# Reading a minibinder's interface with a lipocalin-like protein

The starting design is a 63-residue, three-helix minibinder set against a lipocalin-like domain-containing protein from Bacillus.

Target sequence: MQLKEQFIGVWKLDNLYIQNDNGVKFYPLGEDVNGLIMYNVDNYMNVIITQGNLPLEQLPVDVFNKLSDEDKIFLNLNHIAYSGTFKVDVQKKAVIHNVQVIPMKNATDIQFTRFYHFRENELILTTLPMELNNTPQSNTPILVWKRWS

Starting binder: MKKTKEEKEKKFEELRKELEENKDDWLNVQIILSSELREYIKNPDDQFSLQEMIKLFKEIQGL

Predicted structure:
Amino acid sequence: MQLKEQFIGVWKLDNLYIQNDNGVKFYPLGEDVNGLIMYNVDNYMNVIITQGNLPLEQLPVDVFNKLSDEDKIFLNLNHIAYSGTFKVDVQKKAVIHNVQVIPMKNATDIQFTRFYHFRENELILTTLPMELNNTPQSNTPILVWKRWS
Amino acid sequence: MKKTKEEKEKKFEELRKELEENKDDWLNVQIILSSELREYIKNPDDQFSLQEMIKLFKEIQGL
């Protein structure tokens, strides 16, 4: 079985968190996330991730109402969504997402690298560690995807 | 416990640096934005203005 074939299908987001070098977890989109990522045999992929509890709904009404319509739309579209093609880089243990469609941006020459790890019915995707200014530690985004189909 | 103007300005500059370092990965940028919105809701008096945060995010993304 080629490695690409392990990606093919539909995956449901189970968890999204940042983990530091001490193993401490932080949930930037809350613990109640939703998402799907799909890879097909023709090398297309798409992903959408939303927060289950949207922060904008928690703003005081008078603060929210002072925002311009443009800013309300901008903040309300604050979720992860894009589609394009993918390619597996076995040497780097990465799946490369070549973006063709993404909200609010022209998609020319956009690539996202995700490091993969397969475990039973899970696909674990990570990025390079983030440098967060209020922490001196390495902070790795971790997405746990469970196979839906 | 309220933060001073100087502490807020330092926090804002740290956010700018963080966004600059992550601006090429849409996932990372959205993680940062969501985290800052949640902190704003939790401790609004300790944050720079929501409008300034939105402006910074748009500036870094070229919007």

Binder helix 2 runs across the target's strands and loops, helix 3 lies against its helical stretch around Phe74, and helix 1 reaches its Met130 to Asn133 loop. All structures and effects here come from prediction, and real binding may differ.

Each mutant is built from and compared with the reference, the best design so far, initially the starting binder.

## Glu14 to Asp

Q: Does Glu14 to Asp make the binder less effective?

A: No, it is predicted to be about equally effective. In helix 1, Glu14 rests against target Asn133 and shares a backbone hydrogen bond with it. The shorter Asp only grazes target Asn134, so those contacts seem dispensable. The reference stays.

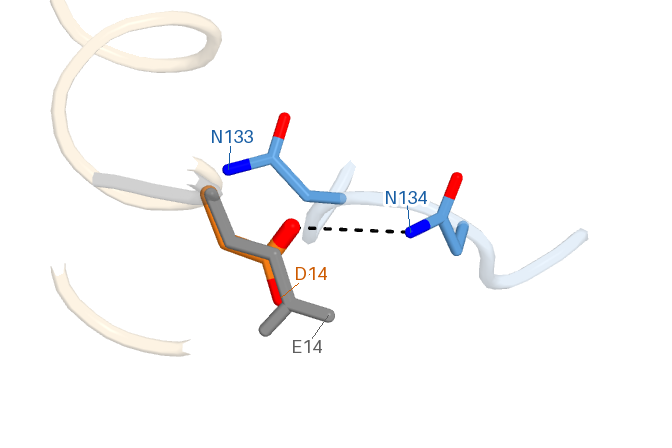
Glu14 to Asp near target Asn133 and Asn134, with the old side chain gray, the new one orange and target residues blue. These views use one predicted model apiece and draw its polar contacts as dashes; only those that persist from model to model count as bonds in the text.

## Gln30 to Asn

Q: If the binder carried Gln30 to Asn, would binding get stronger?

A: No, predicted binding stays about the same. This helix 2 position still touches target Ile80 and gains a hydrogen bond to target Asn78, but binder Lys58 loses its salt bridge to target Glu70. These changes may offset each other. Gln30 remains.

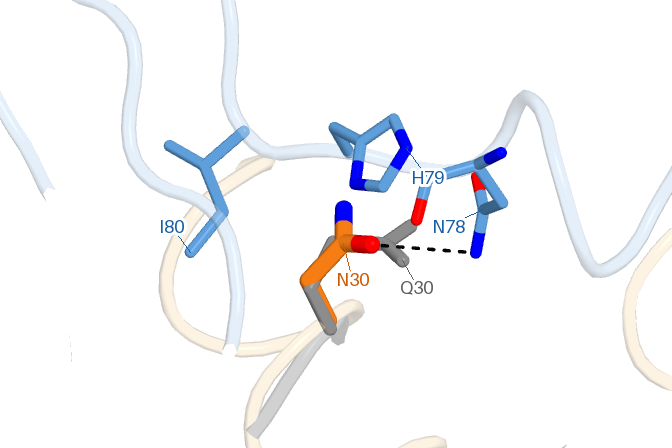
Gln30 to Asn beside target Asn78, His79 and Ile80.

## Glu21 to Leu and Arg38 to His

Q: Do Glu21 to Leu and Arg38 to His strengthen or weaken the complex?

A: Neither, in the model. Leu21 replaces a like-charge encounter with target Glu131 by nonpolar contact. In helix 2, Arg38 hydrogen-bonds to target Gln51 and the backbone of Pro28, Leu29 and Asn53, whereas His only brushes the area. A gain could be masking a loss. Neither substitution is kept.

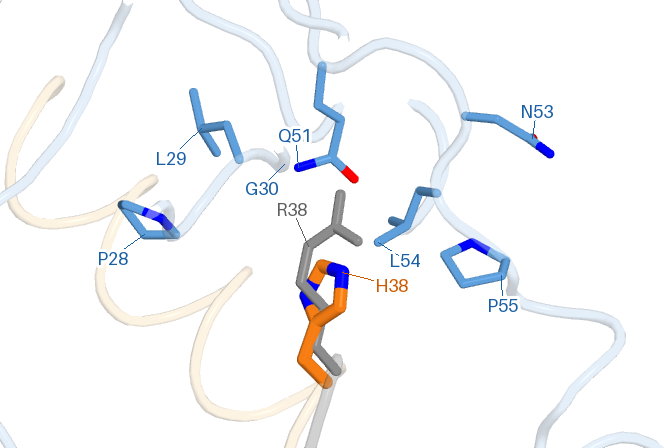
Arg38 to His near target Pro28, Leu29, Gln51 and Asn53.

## Glu21 to Gln

Q: Is Glu21 to Gln neutral for binding?

A: Yes, it is predicted to be neutral. Gln removes the negative charge near target Glu131 and makes only glancing contact. Repulsion at this helix 1 position apparently costs little, and Glu21 stays.

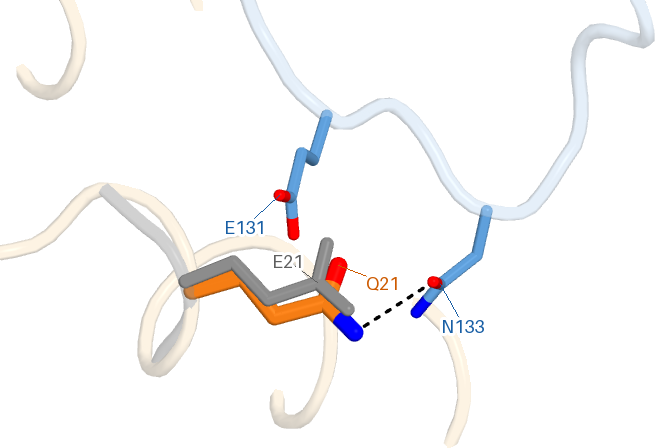
Glu21 to Gln near target Glu131 and Asn133.

## Asp25 to Ser

Q: Does Asp25 to Ser make the binder less effective?

A: Yes, predicted binding is weaker. Asp25, in the loop before helix 2, forms a salt bridge with target Arg114. Small, uncharged Ser holds no lasting contact, and binder Leu27 also loses touch with that arginine. The charge pair probably anchors the loop, and the reference keeps it.

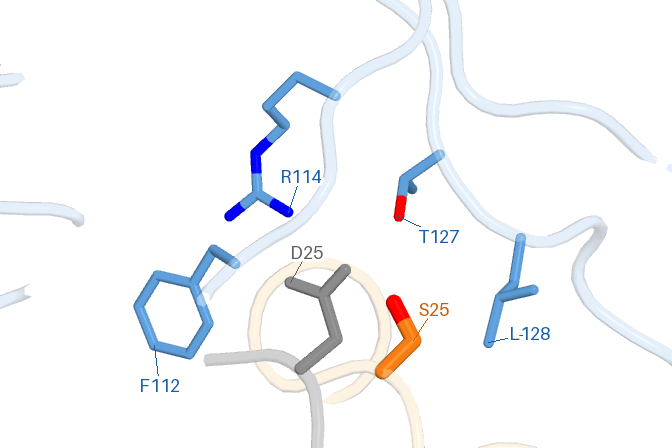
Asp25 to Ser near target Phe112 and Arg114.

## Lys58 to Ala

Q: With Lys58 to Ala, would binding get stronger?

A: No, it is expected to weaken instead. From helix 3, Lys58 pairs with target Glu70 and Asp71 and leans on target Phe74. Ala loses all of this, suggesting that the acidic patch needs a long, positive partner. Lys58 stays.

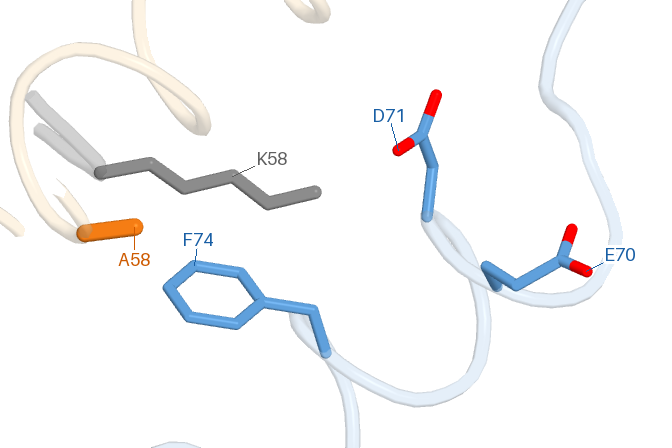
Lys58 to Ala opposite target Glu70, Asp71 and Phe74.

## Arg38 to Leu

Q: Does Arg38 to Leu strengthen or weaken the modelled complex?

A: It weakens it. Leu touches target Leu54, but its side chain cannot form arginine's hydrogen bonds. A hydrocarbon seems a poor match for the target's exposed backbone here. The reference is unchanged.

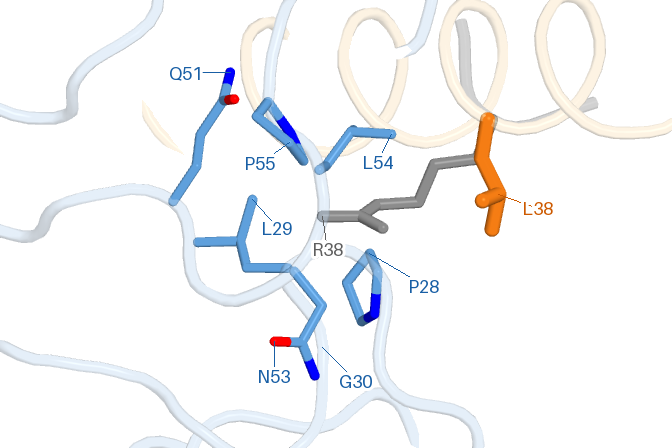
Arg38 to Leu near target Pro28, Asn53 and Leu54.

## Leu63 to Val

Q: Is Leu63 to Val a neutral change?

A: Yes, according to the prediction. The binder's last residue keeps target Met104 but lets go of target Phe74, which binder Gln61 now touches, perhaps compensating. Leu63 is retained.

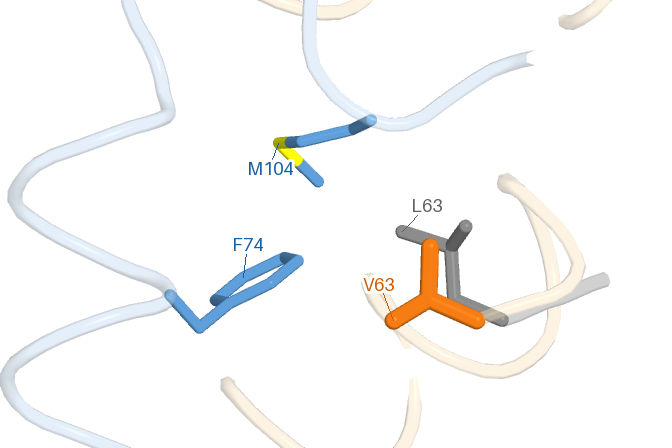
Leu63 to Val beside target Phe74 and Met104.

## Ile32 to Leu and Arg38 to Gln

Q: Do Ile32 to Leu and Arg38 to Gln make the binder less effective?

A: No, computed binding is about equal. Leu32, in helix 2, keeps target Met130 and adds target Leu132. Gln38 trades arginine's network for hydrogen bonds to the backbone of target Tyr27 and Pro28. A polar replacement may suffice, though Leu32 could be hiding a cost. Neither is adopted.

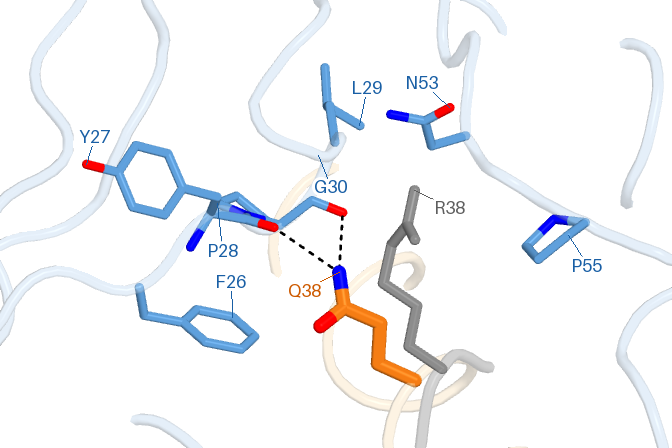
Arg38 to Gln near target Phe26, Tyr27 and Pro28.

## Arg38 to Tyr

Q: Would Arg38 to Tyr give stronger binding?

A: No, the model has it weakening. Tyr lies against target Pro55 without replacing the hydrogen bonds, and binder Leu50 loses target Leu59. The large, rigid ring may be unable to place its hydroxyl usefully. Arg38 stays.

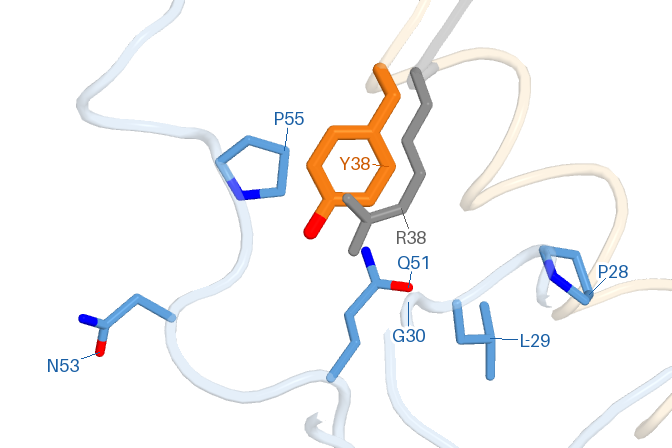
Arg38 to Tyr near target Pro28, Gln51 and Pro55.

## Ser34 to Asp and Glu36 to Ile

Q: Do Ser34 to Asp and Glu36 to Ile strengthen or weaken the complex?

A: They are predicted to weaken it. In helix 2, Asp34 keeps serine's hydrogen bond to target Gln51 but loses the one to the target's Pro28 backbone. Binder Arg38 also loses its bond to target Gln51. Position 36 has no stable contact either way. Asp, normally unable to donate a side-chain hydrogen bond, is the likelier cause, but is not tested alone. Both are dropped.

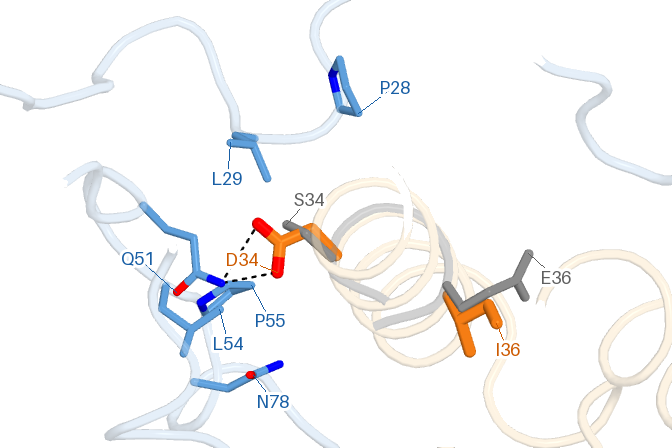
Ser34 to Asp and Glu36 to Ile, with target Pro28, Leu29 and Gln51.

## Glu18 to Trp

Q: Is Glu18 to Trp neutral for binding?

A: Yes, the computed effect is neutral. Glu18, in helix 1, touches target Leu132, while Trp finds no lasting partner. Binder helix 2 loses contact with target Met130 but gains some around target Pro28 and Leu29, possibly an even trade. The reference stands.

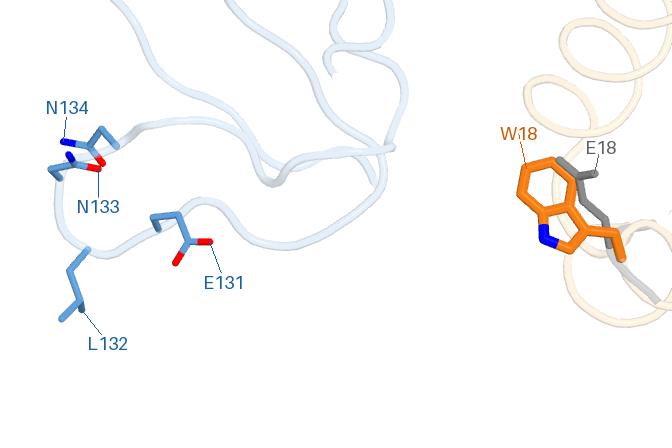
Glu18 to Trp near target Glu131, Leu132 and Asn133.

## Ile41 to Val

Q: Does Ile41 to Val make the binder less effective?

A: No, it is predicted to be more effective. Near the end of helix 2, Val keeps target Gln58 and Leu59 but gives up target Pro55, and binder Gln30 gains a backbone hydrogen bond to target Asn78. The smaller side chain may let the helix settle better. This mutant becomes the reference.

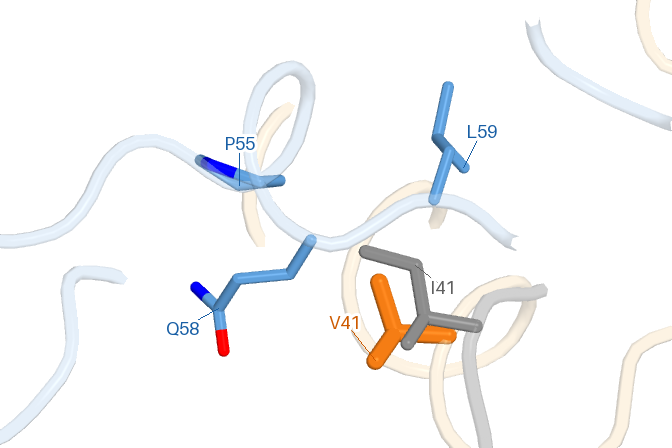
Ile41 to Val beside target Pro55, Gln58 and Leu59.

## Ile31 to Met and Gln51 to Glu

Q: If the binder carried Ile31 to Met and Gln51 to Glu, would binding get stronger?

A: Yes, stronger binding is predicted. Met31, in helix 2, keeps target Pro28 and Pro141 but loses target Ile18. Binder position 51, in helix 3, goes from grazing target Asp71 to no stable contact. Elsewhere, binder Trp26 gains target Ala81 and Pro103, and binder Gln30 exchanges a hydrogen bond with target Asn78 for one to the target's Leu77 backbone. Flexible Met may ease the fit, but neither substitution can be credited alone. Both enter the reference.

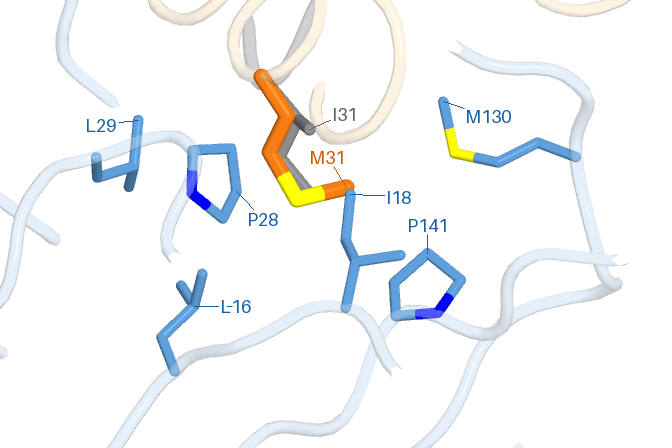
Ile31 to Met among target Ile18, Pro28, Met130 and Pro141.

## Trp26 to Ile

Q: Does Trp26 to Ile strengthen or weaken the complex?

A: It strengthens the predicted complex. At the start of helix 2, Trp spreads across target Ile80, Ala81, Ile102, Pro103, Met104 and Phe112. Ile keeps only Ile102 and Phe112 and adds target Tyr82. A compact side chain may seat better in this hydrophobic patch, even though it touches less. Ile26 joins the reference.

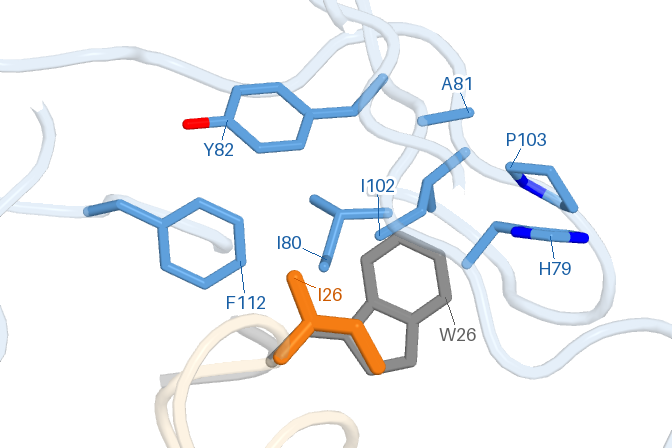
Trp26 to Ile near target Tyr82, Ile102 and Phe112.

## Asp24 to Glu

Q: Is Asp24 to Glu a neutral change?

A: No, it is predicted to be detrimental. Both versions of this loop residue merely skim target Phe112, so direct contacts do not explain the result. Binder Gln30 loses its hydrogen bonds to target Leu77, Asn78 and His79, hinting that the loop influences how helix 2 sits. Asp24 stays.

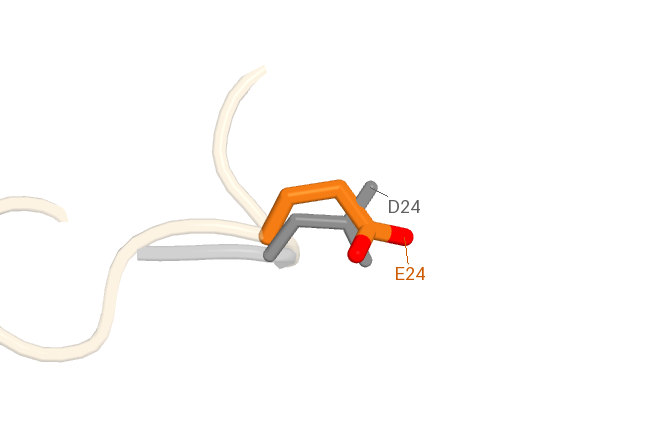
Asp24 to Glu, with no target residue close enough to be drawn.

## The best design and what the target favors

The best design carries Trp26 to Ile, Ile31 to Met, Ile41 to Val and Gln51 to Glu. Its predicted binding is far better than the starting design's, and its interface is modelled with confidence.

Final binder: MKKTKEEKEKKFEELRKELEENKDDILNVQMILSSELREYVKNPDDQFSLEEMIKLFKEIQGL

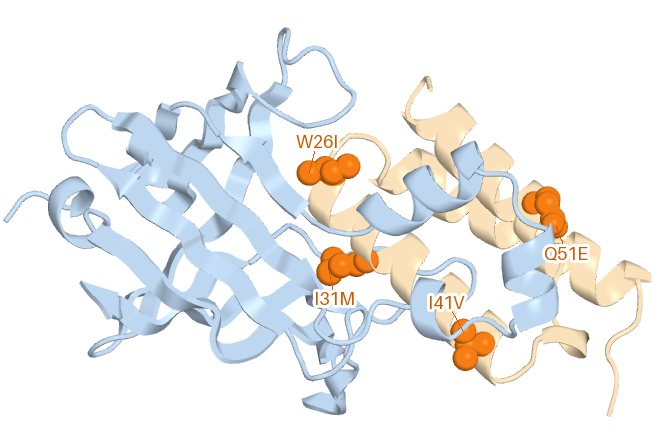
The final complex, with the target pale blue, the binder pale orange and side chains that differ from the start as orange spheres.

The predictions favor well-fitted hydrophobic side chains on binder helix 2: compact Ile26 against target Tyr82, Ile102 and Phe112, and small Val41 against target Gln58 and Leu59. Met31, by target Pro28 and Pro141, is supported only together with Glu51. Binder Leu27, Leu37, Leu50, Ile54 and Phe57 add further nonpolar contact but are untested.

They also favor complementary charges, with binder Asp25 facing target Arg114 and binder Lys58 facing target Glu70 and Asp71. Binder Ser34 and Arg38 supply hydrogen bonds around target Pro28 and Gln51. His or Gln at position 38 is tolerated in the pairs tried, and binder positions 14, 18, 21, 30 and 63 accept the substitutions made there.

The models argue against removing either charged anchor, placing Leu or Tyr at 38, combining Asp34 with Ile36, or lengthening Asp24. Against this target, fit appears to matter more than side-chain bulk.